Designing a minibinder against a Caudoviricetes structural protein

The target is a structural protein from Caudoviricetes, with the sequence: MGKPRMQLQELLKQIAANVYFQPPNNTQMKYPCIIYNREATDTEFADNSPYRHTKRYSVTVIDKNPDSPIPDKVAQLPMCAHNRFFVNDGLNHDVFSLYF

The starting binder is: SALRRRLEGAVRELLRFPGGARLVEEELRIARESRGDRERFNEASERVNEAALFLDPEAHAKFMRASVLLARLYAGDRRAAIEVLRRRLREAS

Folding the sequences together gives this model.
């Protein structure tokens, strides 16, 4: 089942001031920010320990500051795995999987 | 550079945990085998990072911090990234 999304919202707000859940394409973003999206239902993970009964989110940290502390803080959250880093339009992107 | 120094510190902390050297050796192997291809590096590193979710929580947190810093350094200066990993492994042995 996982935990309520609003608990995740509050947790991420402790790390960054701007936190957006599945924002529409026309959203005017303020940076730095965290964007997170709910992934597909994880019935495939029902038999996988250690994260049974959690929901999988994709979490992206976007910051123009190459020395941003935000990705380091997100990376250290329980049940969080870093997937990739890339730069687009001068903005640093760090993508994580987070099981909540 | 600040990024290199941060990675050196993160790797040093990780190496204090049982199994930390194996994780650093695996990242070094990935960094070498990817040959500067960031997509290849990201894909291989992602698999190791997902497996690391089985670690003790403190070791997991230290590994993830190192992994974030490594991905950034590798993207900008892969030789420096490889050098940090190699040097810290030698000093830990």
């Amino acid at each position: 089942m996982g935990k309520p999304r609003m608990q995740l919202q509050e947790l991420l707000k402790q790390i960054a001031a701007n936190v957006y859940f599945q924002p529409p394409n026309n959203t005017q973003m303020k940076y730095p920010c965290i964007i997170y999206n709910r992934e597909a239902t994880d019935t495939e993970f029902a038999d996988n320990s250690p994260y049974r009964h959690t929901k999988r989110y994709s979490v992206t940290v976007i910051d123009k500051n190459p020395d941003s502390p935000i990705p380091d803080k997100v990376a250290q959250l329980p049940m969080c795995a870093h997937n990739r880093f890339f730069v687009n339009d001068g903005l640093n992107h760090d993508v994580f999987s987070l099981y909540f | 550079s600040a990024l290199r120094r941060r990675l050196e510190g993160a790797v040093r902390e990780l190496l204090r945990f049982p199994g930390g050297a194996r994780l650093v050796e695996e990242e070094l192997r990935i960094a070498r085998e990817s040959r500067g291809d960031r997509e290849r590096f990201n894909e291989a590193s992602e698999r190791v990072n997902e497996a690391a979710l089985f670690l003790d929580p403190e070791a997991h947190a230290k590994f993830m911090r190192a992994s974030v810093l490594l991905a950034r350094l590798y993207a900008g200066d892969r030789r420096a990234a490889i050098e940090v990993l190699r040097r810290r492994l030698r000093e830990a042995s």

All structures and binding outcomes here are computed predictions, not measurements.

1. Do lysine in place of Glu50 and methionine in place of Ala61 leave the target bound more firmly than it is by the starting binder, our parent? Prediction: No, less firmly. On helix 3, Glu50 hydrogen-bonds to target Ser97 and Tyr99; lysine trades these bonds for a salt bridge to target Asp42 and contact with Phe45. On helix 4, methionine meets target Gln76 as alanine does. The lost bonds may matter, but neither substitution is tested alone. The parent stays.

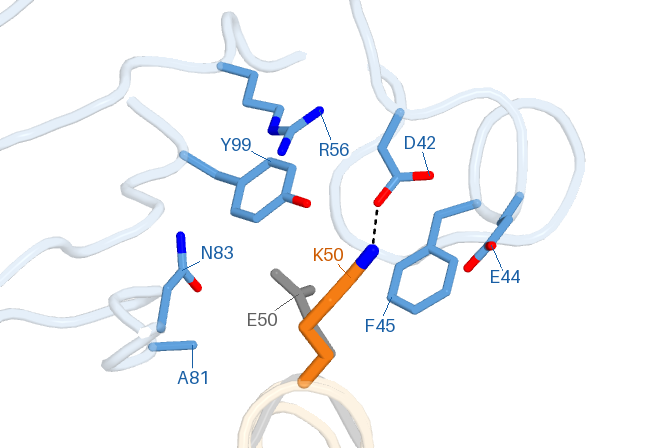
Lysine (orange) in place of Glu50 (gray), with target residues including Asp42, Phe45 and Tyr99 in blue. Throughout, dashed lines are the polar contacts of just the one model drawn; the discussion ignores those that don't recur across predictions.

2. Imagine the parent with lysine in place of Glu39, on helix 3. How would its affinity compare? Prediction: Roughly unchanged. The salt bridge to target Arg84 disappears and lysine finds no lasting partner, while binder Glu46 gains a hydrogen bond to target Asn83. That bridge seems dispensable, and we retain the parent.

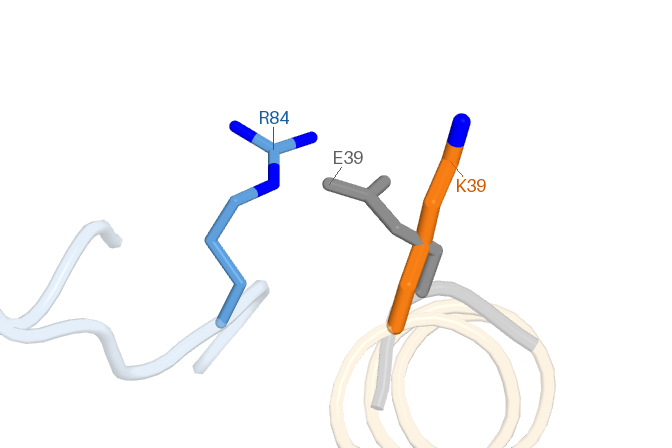
Lysine in place of Glu39, with target Arg84.

3. Is the binder improved by arginine in place of Leu69 and isoleucine in place of Ala71, both on helix 4? Prediction: It appears not; binding worsens greatly. Arginine pairs with target Asp72, and isoleucine rests against target His82 and Phe85. Yet salt bridges vanish from binder Arg6 to target Asp72 and from binder Glu46 to target Arg84. Perhaps the new arginine merely displaces Arg6. Neither substitution is kept.

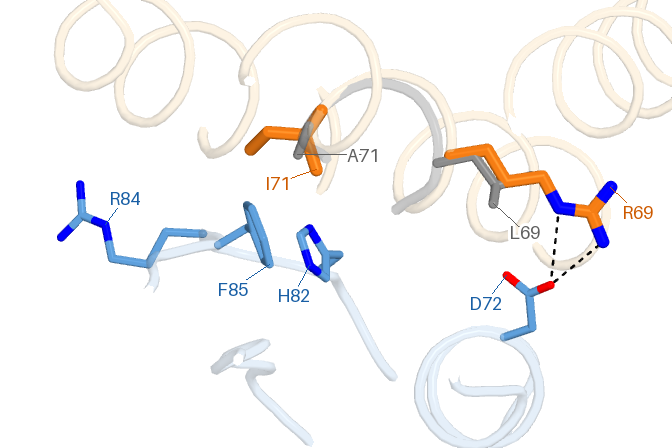
Arginine in place of Leu69 and isoleucine in place of Ala71, with target Asp72, His82 and Phe85.

4. Do alanine in place of Val68 and tyrosine in place of Arg72 make a weaker binder? Prediction: Yes, far weaker. In the parent's helix 4, Val68 nestles against target His82 and Phe96, while Arg72 lies along target Phe85 and pairs with Asp94. The variant cannot be placed reliably, so we can only infer a cost from shrinking one side chain or removing the other's charge. The parent stands.

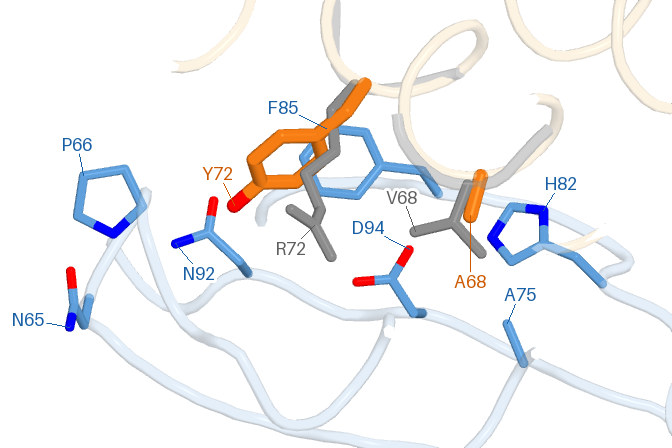
Alanine in place of Val68 and tyrosine in place of Arg72, laid onto the parent's pose, with target His82, Phe85 and Asp94.

5. Is the effect on affinity of tyrosine in place of Glu50, with leucine in place of Phe54, positive, negative or null? Prediction: Negative. Tyrosine still reaches target Ser97 and Tyr99, hydrogen-bonding to the latter, but leucine, further along helix 3, loses phenylalanine's contact with target Pro50. New contacts from binder Met64 and Ser67 to target His82 apparently fail to compensate, and we discard the pair.

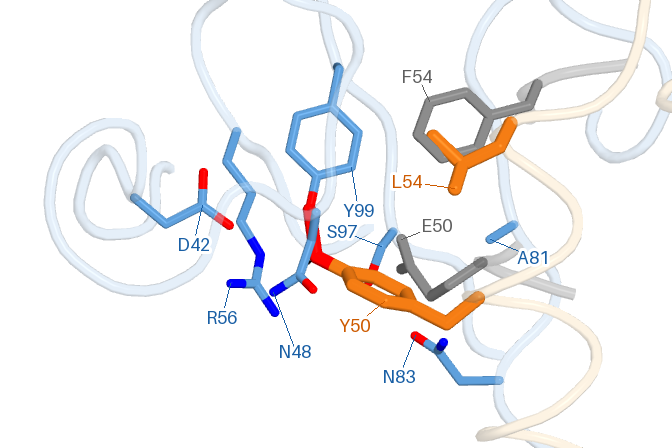
Tyrosine in place of Glu50 and leucine in place of Phe54, with target Ser97 and Tyr99.

6. Would you keep or drop a variant with leucine in place of Phe54 and asparagine in place of Val68? Prediction: Drop it; binding suffers badly. No trustworthy bound structure emerges. A polar amide plausibly suits the patch at target His82 and Phe96 less well than valine, though the leucine may share the blame.

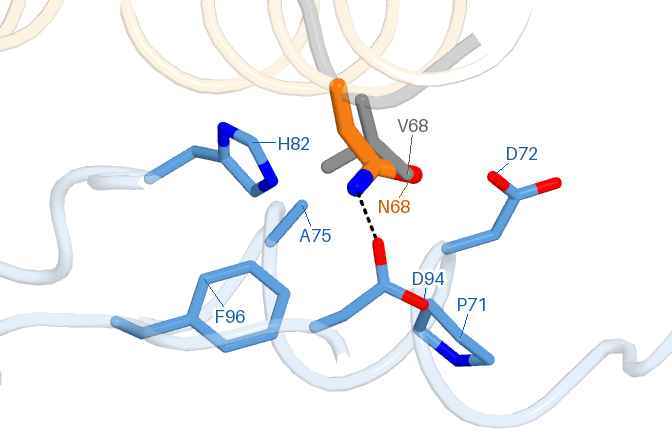
Asparagine in place of Val68, with target Pro71, His82 and Phe96.

7. Does arginine in place of Glu46, on helix 3, leave the target bound more firmly? Prediction: Yes, more firmly. Both side chains lean on target Asn83, and arginine actually gives up glutamate's salt bridge to target Arg84. The contacts do not explain the gain. This variant becomes the parent.

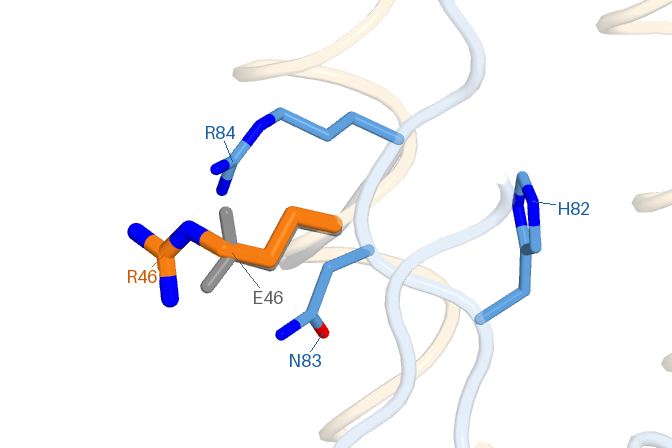
Arginine in place of Glu46, with target His82, Asn83 and Arg84.

8. Imagine this new parent differing only by tyrosine in place of Glu50. How would affinity compare? Prediction: About the same. Tyrosine loses the hydrogen bonds to target Ser97 and Tyr99 and only grazes the surface. Possibly offsetting this, binder Arg6 bonds to the backbone of target Asp67 and Ser68, and binder Arg72 reaches target Asn92. The result casts suspicion on the leucine in trial 5, although that parent differs. Glu50 stays.

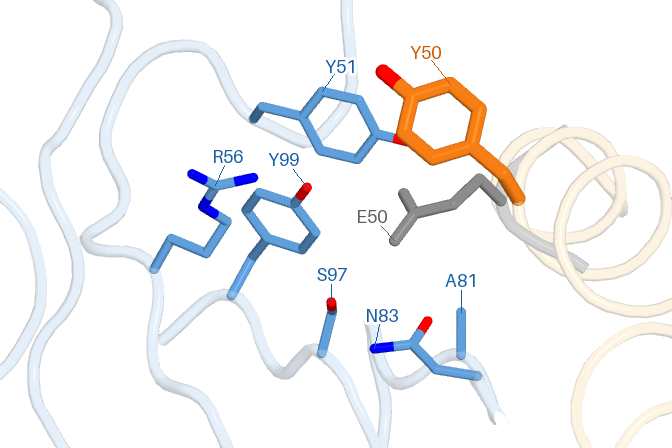
Tyrosine in place of Glu50, with target Ala81, Ser97 and Tyr99.

9. Is the binder improved by leucine in place of Arg46 together with tyrosine in place of Glu50? Prediction: It appears not; binding worsens. Leucine still touches target Asn83, and tyrosine lies against target Ala81, Ser97 and Tyr99, hydrogen-bonding to Ser97. Since tyrosine alone is neutral, leucine is the likely cause, perhaps as a greasy side chain beside a polar amide. The parent is unchanged.

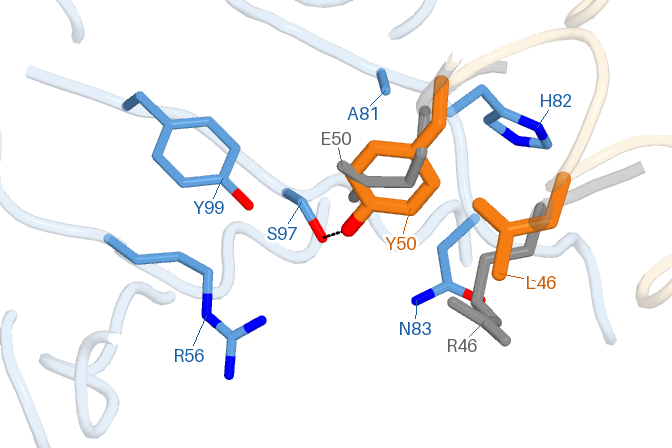
Leucine in place of Arg46 and tyrosine in place of Glu50, with target Asn83, Ser97 and Tyr99.

10. Can you tell me whether glycine in place of Arg46 and lysine in place of Arg72 weaken binding? Prediction: Not weaker, just equivalent. Lysine preserves the contact with target Phe85 and the salt bridge to Asp94. Glycine scarcely reaches the target, while binder Glu50 adds packing against target Tyr99. Arginine thus seems inessential at position 46, and trial 7 may owe more to removing glutamate. We continue with the parent.

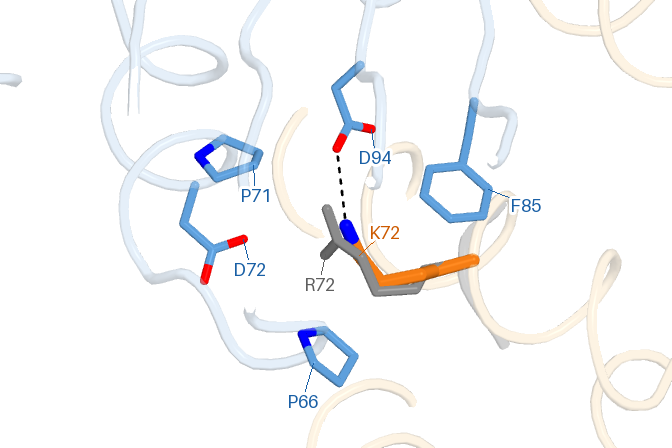
Lysine in place of Arg72, with target Phe85 and Asp94.

11. Take tyrosine in place of Asn49 and serine in place of Arg72: is the effect on affinity positive, negative or null? Prediction: Strongly negative. On helix 3, tyrosine touches target His82 and Asn83 but forfeits asparagine's hydrogen bond to the His82 backbone. Serine still meets target Phe85 but cannot form the salt bridge to Asp94. Binder Glu50 also loses its hydrogen bonds. These polar losses probably add up, and the variant is set aside.

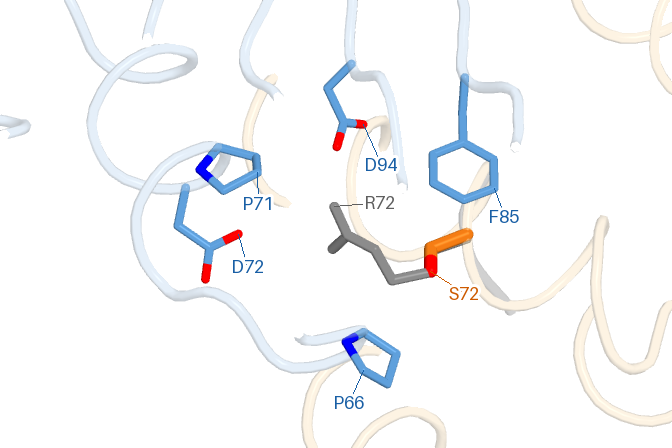
Serine in place of Arg72, with target Phe85 and Asp94.

12. Would you keep or drop tyrosine in place of Asn42, on helix 3, paired with leucine in place of Ala71? Prediction: Drop it; binding suffers. Tyrosine retains the contact with target Arg84 and the bond to the Phe85 backbone, while leucine reaches target His82 and Arg84. Polar contacts appear elsewhere, though binder Arg65 leaves target Gln76. With so much gained, the contacts offer no clear explanation.

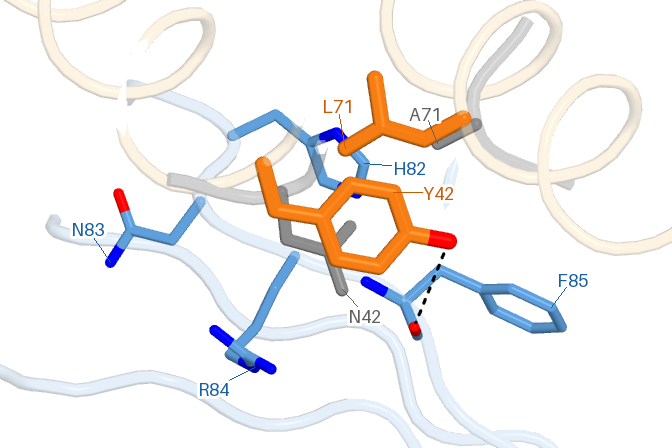
Tyrosine in place of Asn42 and leucine in place of Ala71, with target His82, Arg84 and Phe85.

13. Is the target held more firmly with methionine in place of Leu53 and isoleucine in place of Ala61? Prediction: No, far less firmly. On helix 3, methionine covers the same target patch as leucine: Tyr51, Met79, Cys80, Ala81 and Tyr99. Isoleucine remains against target Gln76. However, binder Arg6 loses its bridge to target Asp72, and binder Glu50 its bond to target Tyr99, suggesting that one or both new shapes disturb the fit. We keep neither.

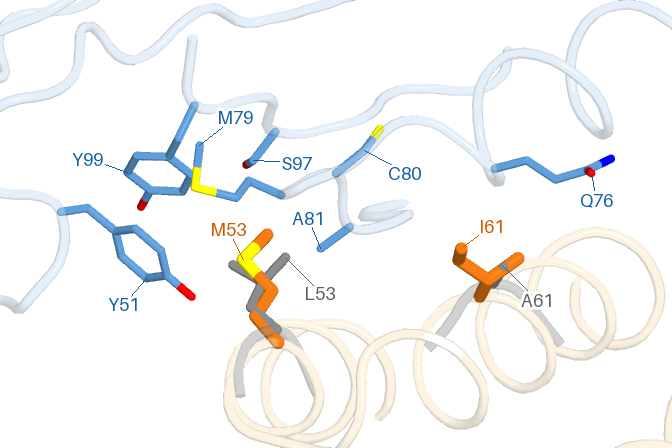
Methionine in place of Leu53 and isoleucine in place of Ala61, with target Tyr51, Gln76, Met79 and Tyr99.

14. Suppose the only substitution is tyrosine in place of Leu53. How would affinity compare? Prediction: Lower than the parent's. The ring has the same target neighbors as leucine, but binder Glu50 again loses its bond to target Tyr99. The site may be too snug for a ring, so leucine remains.

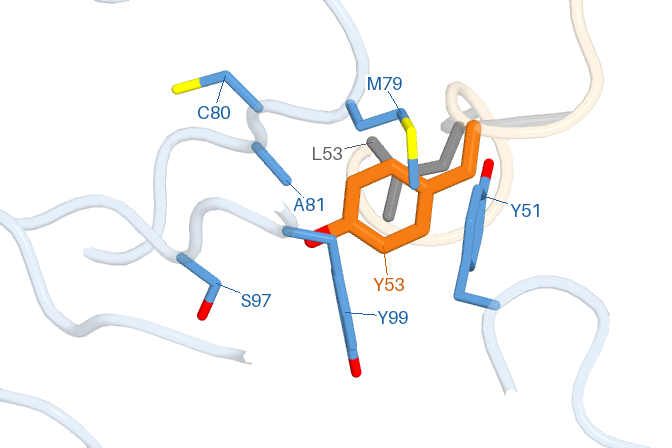
Tyrosine in place of Leu53, with target Tyr51, Met79 and Tyr99.

15. Is the binder improved by phenylalanine in place of Leu53? Prediction: It appears not; binding worsens sharply. Once more the neighbors persist while the bond from binder Glu50 to target Tyr99 breaks. Phenylalanine is thoroughly hydrophobic, so leucine's compact, branched shape is probably what counts. The parent carries on.

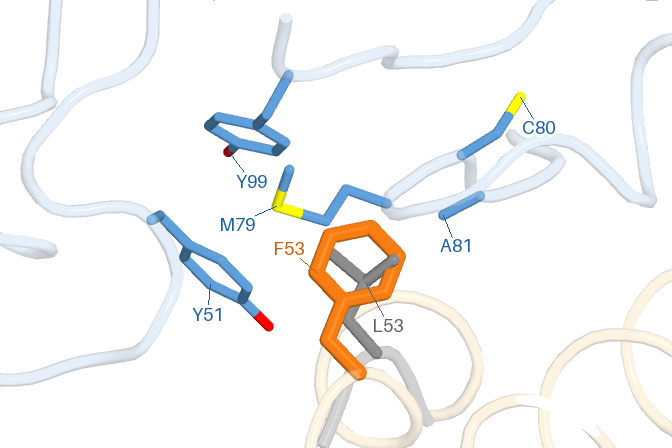
Phenylalanine in place of Leu53, with target Tyr51, Met79, Ala81 and Tyr99.

16. Do tyrosine in place of Ala2 and tryptophan in place of His60 make a weaker binder? Prediction: Yes, much weaker. On helix 1, tyrosine makes fuller contact with target Asp67. On helix 4, tryptophan spreads across target Gln76 through Cys80 but loses histidine's hydrogen bond to the Cys80 backbone, and binder Arg65 slips off target Gln76. Bulk may be a poor exchange for that bond, though tryptophan is not tested alone. Both are discarded.

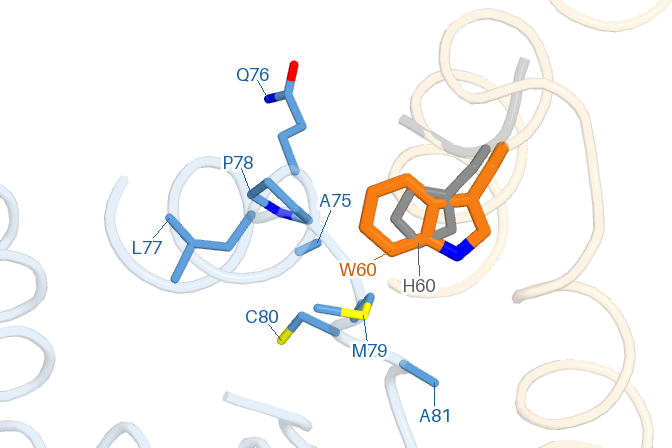
Tryptophan in place of His60, with target Gln76 through Cys80.

17. What of isoleucine in place of Val68 and methionine in place of Ala75, on helix 4: is their effect positive, negative or null? Prediction: Null. Isoleucine sits against target Pro71, His82 and Phe96 as valine does, and methionine keeps alanine's contact with target Phe85. Binder Ala61 and Arg65 leave target Gln76, and binder Arg46 nears the like-charged target Arg56. The larger side chains seem tolerated without benefit, so the parent stays.

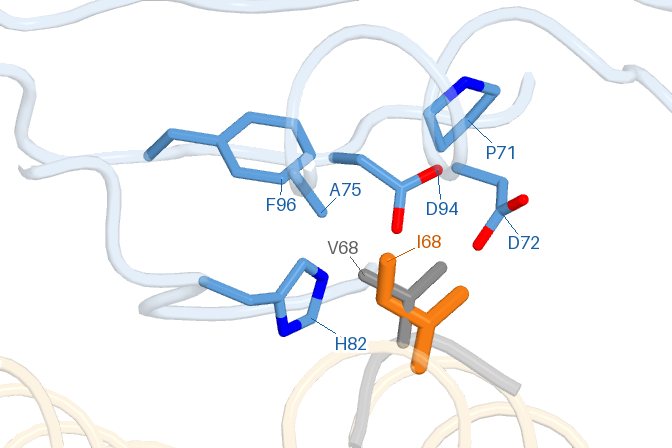
Isoleucine in place of Val68, with target Pro71, His82 and Phe96.

18. Would you keep or drop arginine in place of Ala2 with lysine in place of His60? Prediction: Keep it; binding improves. Arginine settles against target Asp67, which alanine only brushes. Where histidine bonds to the backbone of target Cys80, lysine bonds to the backbones of target Ala75, Leu77 and Cys80. An ammonium group on a flexible chain suits clustered carbonyl oxygens, though either substitution could supply the gain.

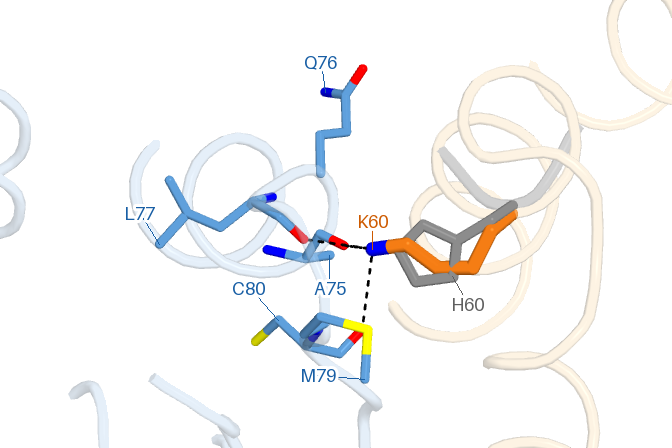
Lysine in place of His60, with target Ala75, Leu77 and Cys80.

The best design overall carries Arg2, Arg46 and Lys60, and is predicted to bind far better than the start. Its sequence is: SRLRRRLEGAVRELLRFPGGARLVEEELRIARESRGDRERFNEASRRVNEAALFLDPEAKAKFMRASVLLARLYAGDRRAAIEVLRRRLREAS

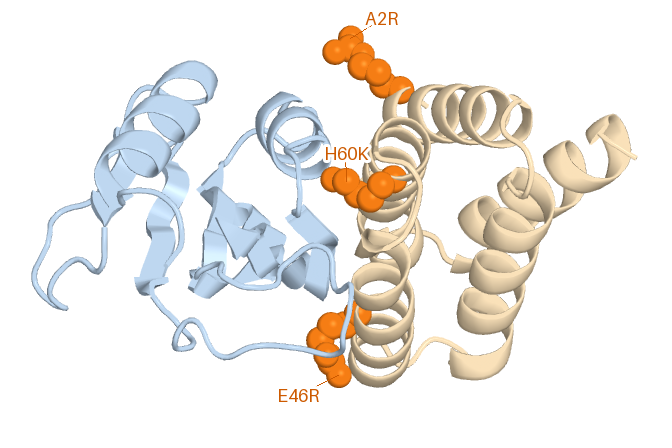
The final complex, with the target pale blue, the binder pale orange and the side chains that differ from the start as orange spheres.

What, then, does this target want? The predictions favor an interface carried by binder helices 3 and 4, with well-fitted hydrophobic side chains: leucine at 53 against target Met79, Ala81 and Tyr99, valine or isoleucine at 68 against target His82 and Phe96, and probably phenylalanine at 54 against target Pro50.

Around these, they favor polar partners for the target's backbone, namely binder Asn49 and Lys60, the latter tested only alongside Arg2 near target Asp67. Binder position 72 appears to need arginine or lysine for target Asp94. At 46, arginine fares better than glutamate or leucine, though glycine seems tolerated; at 50, glutamate or tyrosine serves.

The predictions argue against aromatic rings at 53 and, from paired substitutions only, against alanine or asparagine at 68, tryptophan at 60 and an uncharged residue at 72. Extra contacts alone are a poor guide, because a side chain can touch more of the target while bonds elsewhere are lost.